Designing a minibinder against a Jeotgalicoccus DUF1027 protein

The target is a DUF1027 domain-containing protein from Jeotgalicoccus.

Target sequence: MITIDHMNFELVENYRDAFDEKVFIEKYSELLNKYDYIVGDVGYEKLRLAGFYKNSKRKVEPDKRVNAIEEYLNEYCNFGCAYFILRKVSKQELKEQAEKSVPEPTEEVNEEAGS

Starting binder: SRRRRELEENYEDTQELIEDTEYLIRKLQRDVRDARAEMAALRAQGREGSAAFREARRKARQKKRNIRTAREDLRDALADLAELRRELRAA

Backbone model:
Amino acid sequence: MITIDHMNFELVENYRDAFDEKVFIEKYSELLNKYDYIVGDVGYEKLRLAGFYKNSKRKVEPDKRVNAIEEYLNEYCNFGCAYFILRKVSKQELKEQAEKSVPEPTEEVNEEAGS
Amino acid sequence: SRRRRELEENYEDTQELIEDTEYLIRKLQRDVRDARAEMAALRAQGREGSAAFREARRKARQKKRNIRTAREDLRDALADLAELRRELRAA
């Protein structure tokens, strides 16, 4: 879990140990706040960051959706180049995760009474 | 229904984005104010030609540009929220 300001990120992929927290914090821009995923690669020796939206987000260009990350990496991160993927964890999700840390199993069903 | 649940999730996500973006703008405004205060202090010391002055000026300019972009993002998110509200009323 990486925290910048009051936002939290989960490292969901770290190919070839691409992720270095200090380098990421140096490259991070406040303007990445609007994205659901941040992809970093070191294809040309410098860390590059790109933002992507989750697939359910409305009015998003297809090449900016999370399911386009593979194509993005194929174009900009030659085979074998190191990369990582961070996912922004919402405050609502953090609250739900804390509630699920109860010792007993929680619901296995995928339905939930959201508000 | 699946469509209504999806609309509700998008609405909640957009609300959080608005709150985070408003926080970000306030933080950026403080960053600009602090950089300008540093420039003023250095100017009073006769150090307007120093590297420290140039760095503070660069930071102020960069943060101002970021405020403009964040305000655009906020405007877009507010418009999205209004549209989602209308669709939820019609659902």

All structures and binding effects described here are predicted by computation, and none has been measured.

Step 1. Q: The starting binder is the first template, the design on which mutations are made. What does E16D do in its first helix? A: Predicted binding is about the same, so the template stays. Binder Glu16 rests against target Ser90 and Lys91 and hydrogen-bonds to the Lys91 backbone. The shorter aspartate keeps only the Lys91 packing, which suggests that the other contacts are dispensable.

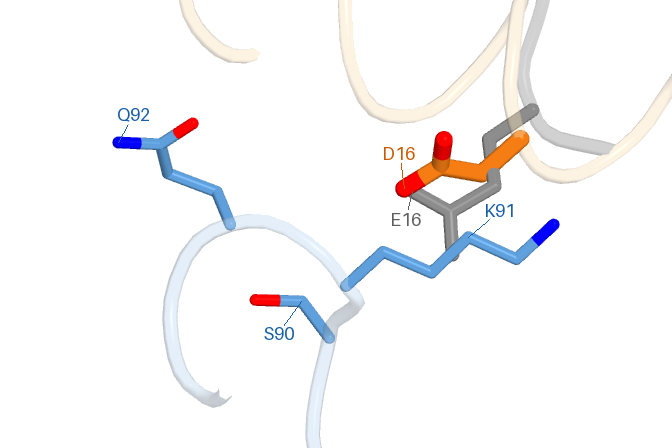
E16D beside target Ser90, Lys91 and Gln92, with the old side chain in gray, the new one in orange and target residues in blue. These views use one predicted model apiece and draw its polar contacts as dashes; a bond that most other predictions lack is treated as absent in the text.

Step 2. Q: How does D20N, one turn along the helix, compare? A: The calculation has no real preference, and Asp20 is retained. Neutral asparagine gives up salt bridges to target Lys88 and Lys91, but lies against target His6 and hydrogen-bonds to it. The new interaction may offset the lost charge pairing.

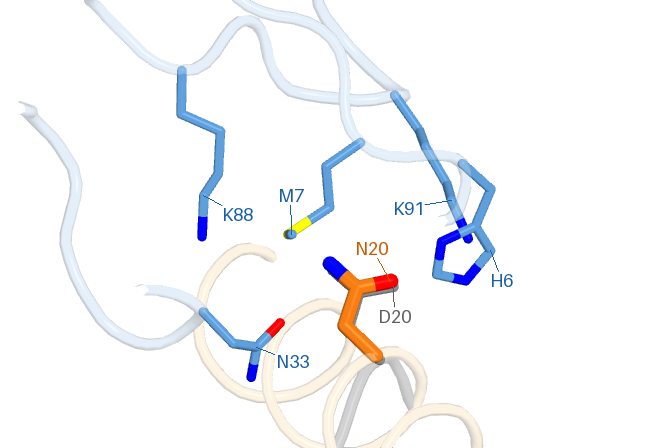
D20N with target His6, Lys88 and Lys91 among the surrounding residues.

Step 3. Q: What follows from E6D in the first helix and D80S in the second? A: The pair is predicted to bind worse and is dropped. Binder Glu6 only grazes target Ser56, as binder Asp80 does target Lys59, and neither shorter replacement holds a lasting contact. Binder Asp20 also loses its salt bridge to target Lys88, but step 2 tolerates that loss, so the cause is uncertain.

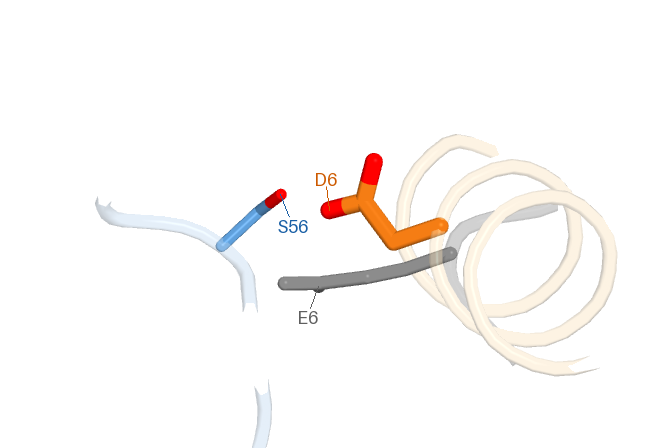
E6D near target Ser56.

Step 4. Q: How does the binder fare with E16G and N66W? A: It is strongly disfavored by the calculation. In the template, Glu16 meets target Ser90 and Lys91, while Asn66 on the second helix touches target Leu31. The variant cannot be placed reliably on the target. Glycine may loosen the helix and tryptophan may crowd the interface, but their effects cannot be separated.

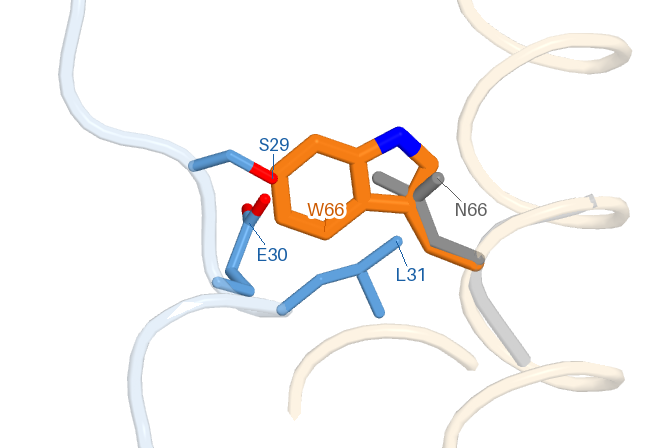
N66W laid onto the earlier design's pose, beside target Ser29, Glu30 and Leu31.

Step 5. Q: What happens with L28T in the first helix and T69I in the second? A: The modelled interface improves, and this variant becomes the template. Binder Thr28 keeps leucine's contact with target Glu30 and adds a hydrogen bond to it. Binder Ile69 meets target Leu31 as threonine does, but with a wholly nonpolar side chain. Both seem better chemical matches, though neither can be credited alone. Nearby, binder Leu24 gains contact with target Met7, and binder Asn66 with Glu30. Binder Lys27 loses its salt bridge to Glu30, while binder Asp31 no longer sits close to that like charge.

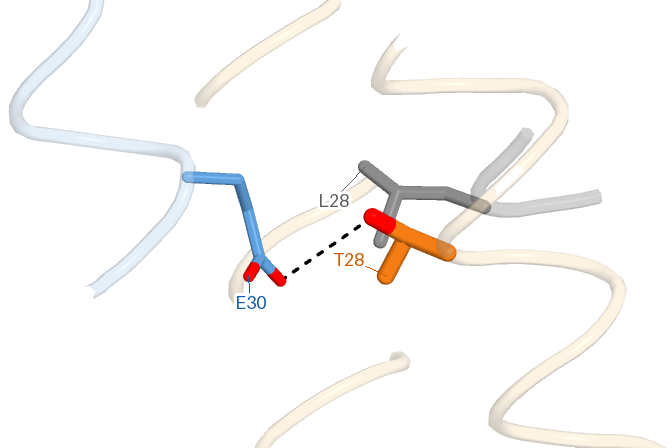
L28T next to target Glu30.

Step 6. Q: What is the effect of combining L24Y with I69D? A: The variant is predicted to bind far more weakly and is set aside. Binder Leu24 nestles among target Asp5, Met7, Glu30 and Asn33, and binder Ile69 covers target Leu31. No trustworthy arrangement emerges after mutation. Tyrosine could be too bulky for its site, and aspartate would put a charge against a hydrophobic partner.

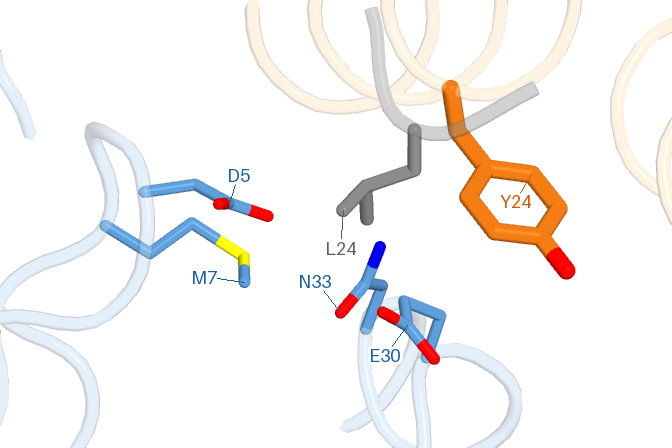
L24Y among target Asp5, Met7, Glu30 and Asn33.

Step 7. Q: Does E19T, in the first helix, make a difference? A: It underperforms in silico, so Glu19 stays. Neither side chain holds a persistent contact with the target here, leaving the result unexplained by contacts. Threonine's lower helix propensity is one possible cause, and the loss of negative charge near a lysine-rich surface is another.

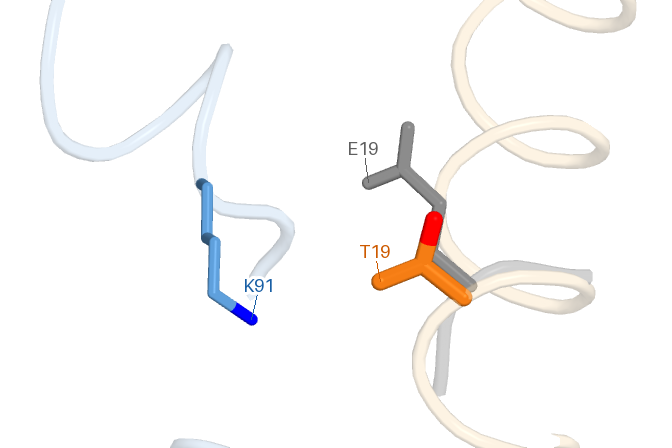
E19T shown with target Lys91.

Step 8. Q: How does I69F fare on its own? A: The modelled interface deteriorates sharply, and the mutation is discarded. Binder Ile69 sits against target Leu31, whereas the phenylalanine variant has no dependable bound position. Both residues are hydrophobic, so the likely difficulty is the size and shape of the rigid ring.

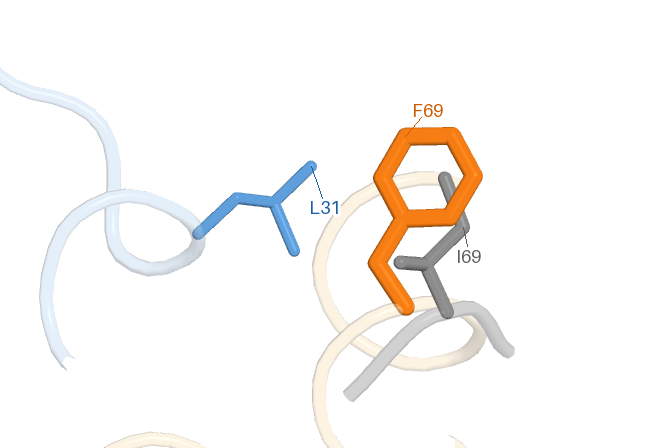
I69F superimposed on the earlier design's pose, beside target Leu31.

Step 9. Q: What about I69N with E87F, both in the second helix? A: This pair is predicted to bind far worse. Binder Asn69 still touches target Leu31, but offers it a polar amide. Binder Phe87 lies against target Arg58, replacing glutamate's salt bridge. Either exchange could be costly. Elsewhere, binder Asn10 gains a hydrogen bond to target Lys54, while binder Asp31 again approaches the like charge of target Glu30.

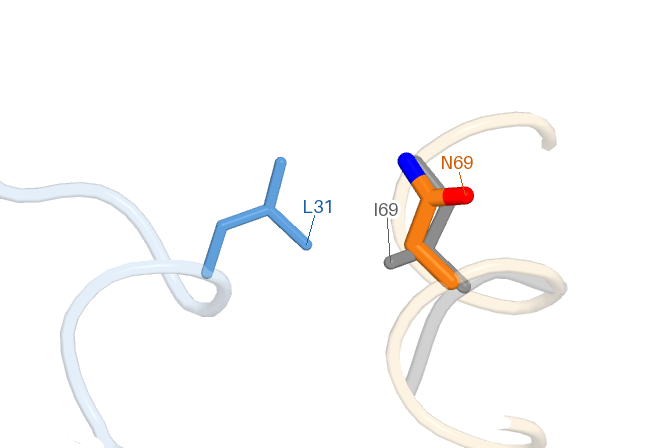
I69N next to target Leu31.

Step 10. Q: What do E16S and L24H do together? A: They underperform by a wide margin in silico. Binder Ser16 keeps only the packing against target Lys91, much like the tolerated aspartate of step 1. Binder His24 hydrogen-bonds to target Asp5 and still touches Met7, Glu30 and Asn33. However, binder Asp20, Thr21 and Lys27 lose their links to target Lys88, Asn33 and Asp5, respectively. The first helix may sit less well, though neither mutation is isolated.

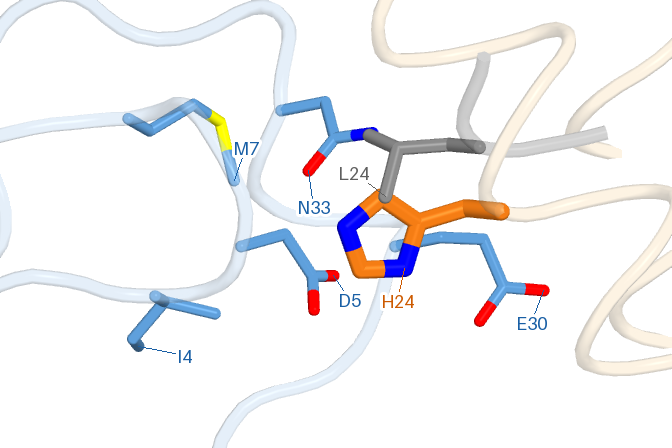
L24H among target Ile4, Asp5, Met7, Glu30 and Asn33.

Step 11. Q: How does Y23W, in the first helix, compare with the template? A: Predicted binding is essentially unchanged, and Tyr23 is kept. Both aromatic rings rest on target Asp5 and His6. This loop apparently has room for the larger ring but offers it no new partner.

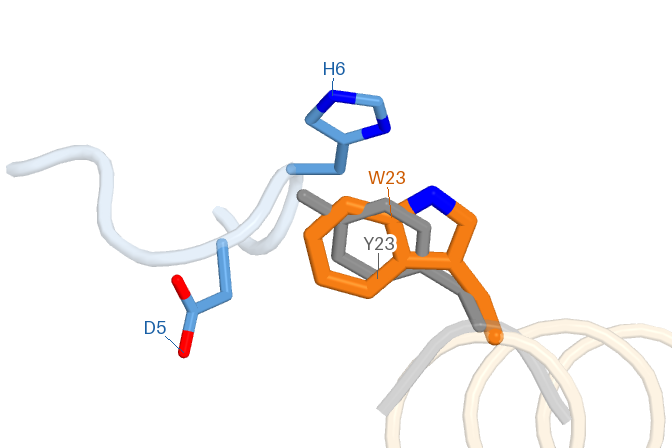
Y23W beside target Asp5 and His6.

Step 12. Q: What results from L24R alone? A: The calculation heavily disfavors it. Binder Leu24 fits among target Asp5, Met7, Glu30 and Asn33, but the arginine variant yields no credible complex. Although the two acids might seem to invite a positive charge, the site probably needs compact nonpolar packing against methionine and the carbon portions of its neighbors.

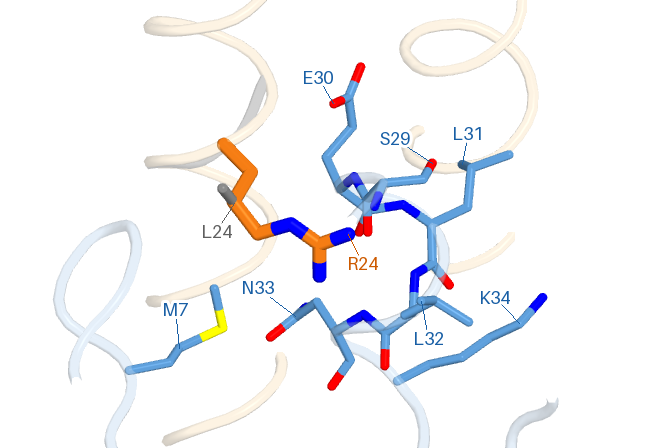
L24R laid onto the earlier design's pose, with target Met7 and Ser29 through Lys34.

Step 13. Q: What does N66Q do in the second helix? A: It is predicted to bind much more weakly, so Asn66 remains. In this template, the asparagine hydrogen-bonds to target Glu30 and lies against both Glu30 and Leu31. With glutamine, the binder's placement becomes uncertain. The amide is preserved but extended by a methylene group, suggesting that exact reach matters.

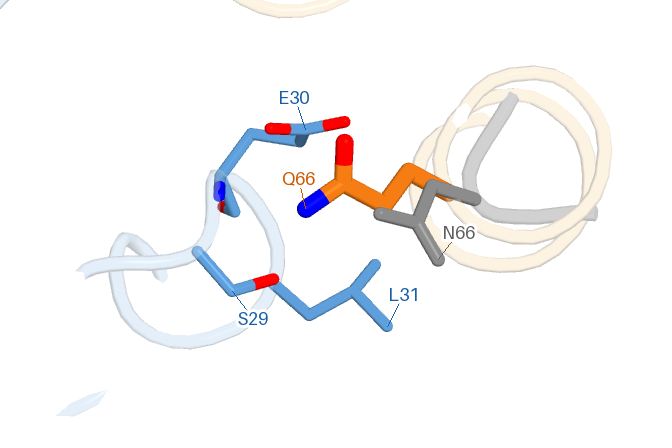
N66Q overlaid on the earlier design's pose, near target Ser29, Glu30 and Leu31.

Step 14. Q: How does the combination of E9A and T28S perform? A: The modelled interface deteriorates, and neither mutation is kept. Binder Ala9 loses glutamate's glancing contact with target Lys54. Binder Ser28 only brushes target Glu30, where threonine both packs and hydrogen-bonds. Threonine's methyl group may help seat the side chain, although E9A could share the blame.

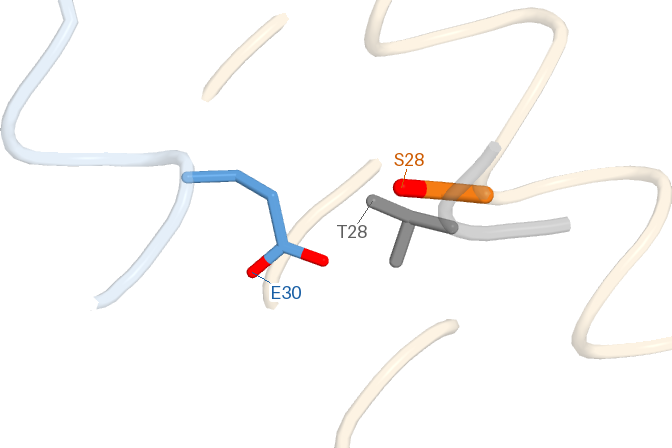
T28S next to target Glu30.

Step 15. Q: What is the effect of A70V in the second helix? A: The variant is predicted to bind more tightly and becomes the template. Binder Ala70 scarcely reaches target Leu31, whereas valine settles against target Glu30, plausibly filling spare room. Binder Asn10 also gains a hydrogen bond to target Lys54. The improvement comes even though binder Leu17 leaves target Lys34 and binder Thr28 loses its hydrogen bond to Glu30, so that bond appears not to be essential.

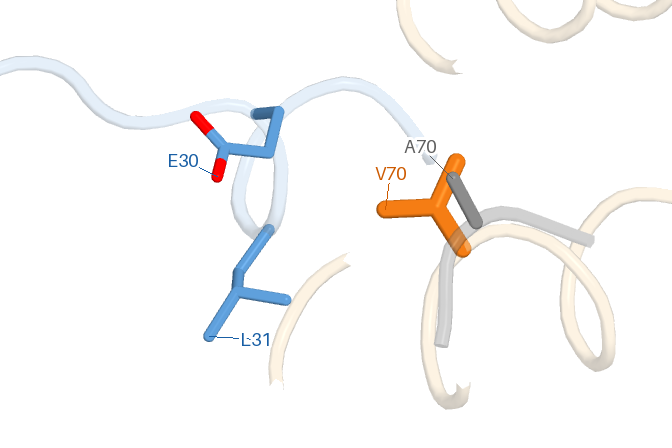
A70V beside target Glu30 and Leu31.

Step 16. Q: How does L24V fare on this template? A: It underperforms badly in silico and is dropped. Binder Leu24 touches target Met7, Glu30 and Asn33, while valine meets only Asp5 and Glu30. As in step 10, binder Asp20, Thr21 and Lys27 lose target contacts. Binder Asn10 and Leu17 gain some, but binder Asp13 nears the like charge of target Asp36. Valine seems too short to fill the site, and the helix may shift in response.

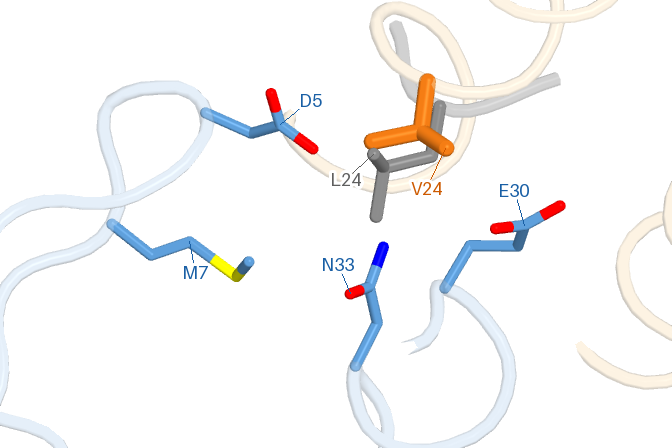
L24V among target Asp5, Met7, Glu30 and Asn33.

Step 17. Q: What happens when E6F accompanies K27L in the first helix? A: The variant is roughly level with the template in silico and is not adopted. Binder Phe6 lies against target Ser56 and Arg58, where glutamate merely skims Ser56, and binder Leu27 keeps lysine's contact with target Asp5. Binder Glu9 gains polar links to target Lys54 and Ser56, and binder Asn10 switches from Lys54 to the Ser56 backbone. Binder Leu17 and Tyr23 lose contact with target Asn33 and Asp5, respectively, so gains and losses may cancel.

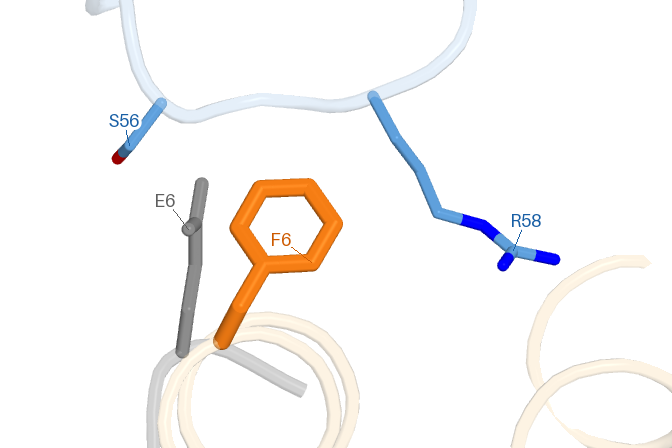
E6F near target Ser56 and Arg58, with the old binder laid onto the new pose.

Step 18. Q: What does E6M do by itself? A: Predicted binding hardly moves, and the template stands. Methionine makes no sustained contact in place of glutamate's faint touch on target Ser56. Binder position 6 appears to be peripheral to the interface.

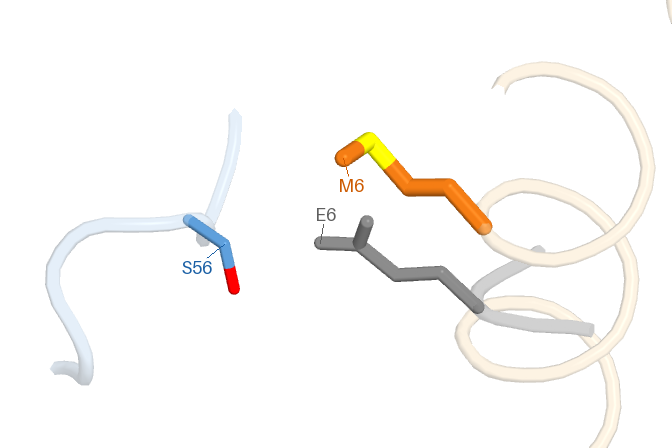
E6M near target Ser56.

Step 19. Q: How does K63M, in the second helix, compare? A: It is disfavored by the calculation, so Lys63 stays. The lysine lies along target Glu30 and forms a salt bridge with it, while the similarly long but neutral methionine hardly reaches it. Binder Asp20, Leu24 and Thr28 also lose contacts with target Lys88, Met7 and Glu30, respectively. The charge pair probably helps hold both helices in position.

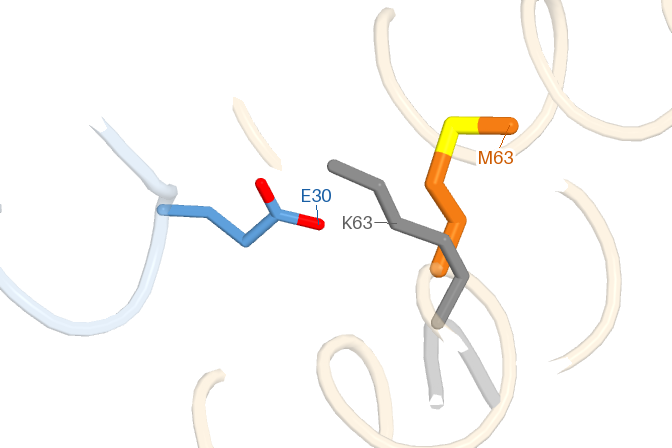
K63M next to target Glu30.

The best design overall is the template from step 15, which carries L28T, T69I and A70V. It is predicted to bind far better than the starting binder, and its interface is modelled with confidence.

Final binder: SRRRRELEENYEDTQELIEDTEYLIRKTQRDVRDARAEMAALRAQGREGSAAFREARRKARQKKRNIRIVREDLRDALADLAELRRELRAA

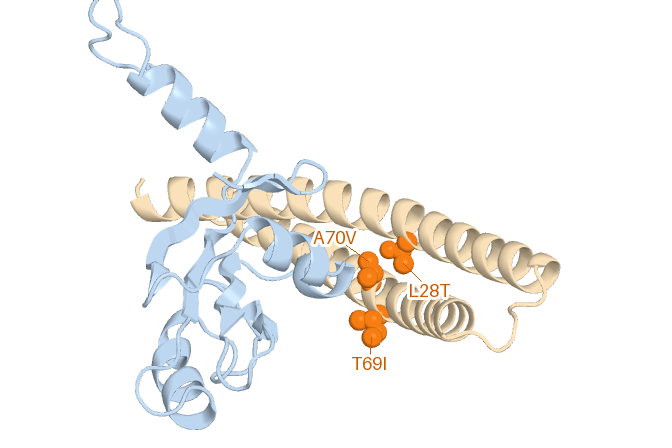
The whole final complex, with the target in pale blue, the binder in pale orange and the side chains changed by L28T, T69I and A70V as orange spheres.

The predictions favor a binder that fits closely around target Glu30 and Leu31 and reaches Met7 and Asn33. On the binder, that means leucine at 24, a short hydrogen-bonding amide at 66, a positive charge at 63 and modest branched hydrophobes at 69 and 70. Threonine is favored at 28, though only paired mutations support it.

Around this center, the favored design sets acidic residues against the target's basic ones: binder Asp13 with Lys54, Glu19 with Lys91, Asp20 with Lys88, Asp73 with Lys34, Glu83 with Arg58 and Lys59, and Glu87 with Arg58. Most of these pairs are not tested individually. There is some latitude at binder positions 6, 16, 20, 23 and 27, where certain substitutions leave predicted binding about the same.

The calculations argue against shortening or charging binder Leu24, lengthening Asn66, neutralizing Lys63, placing threonine at 19 or putting an aromatic ring at 69. Paired mutations also cast doubt on rings at 24 and on aspartate or asparagine at 69. At the center of this site, the predictions favor side chains that match in size and reach as well as in chemistry.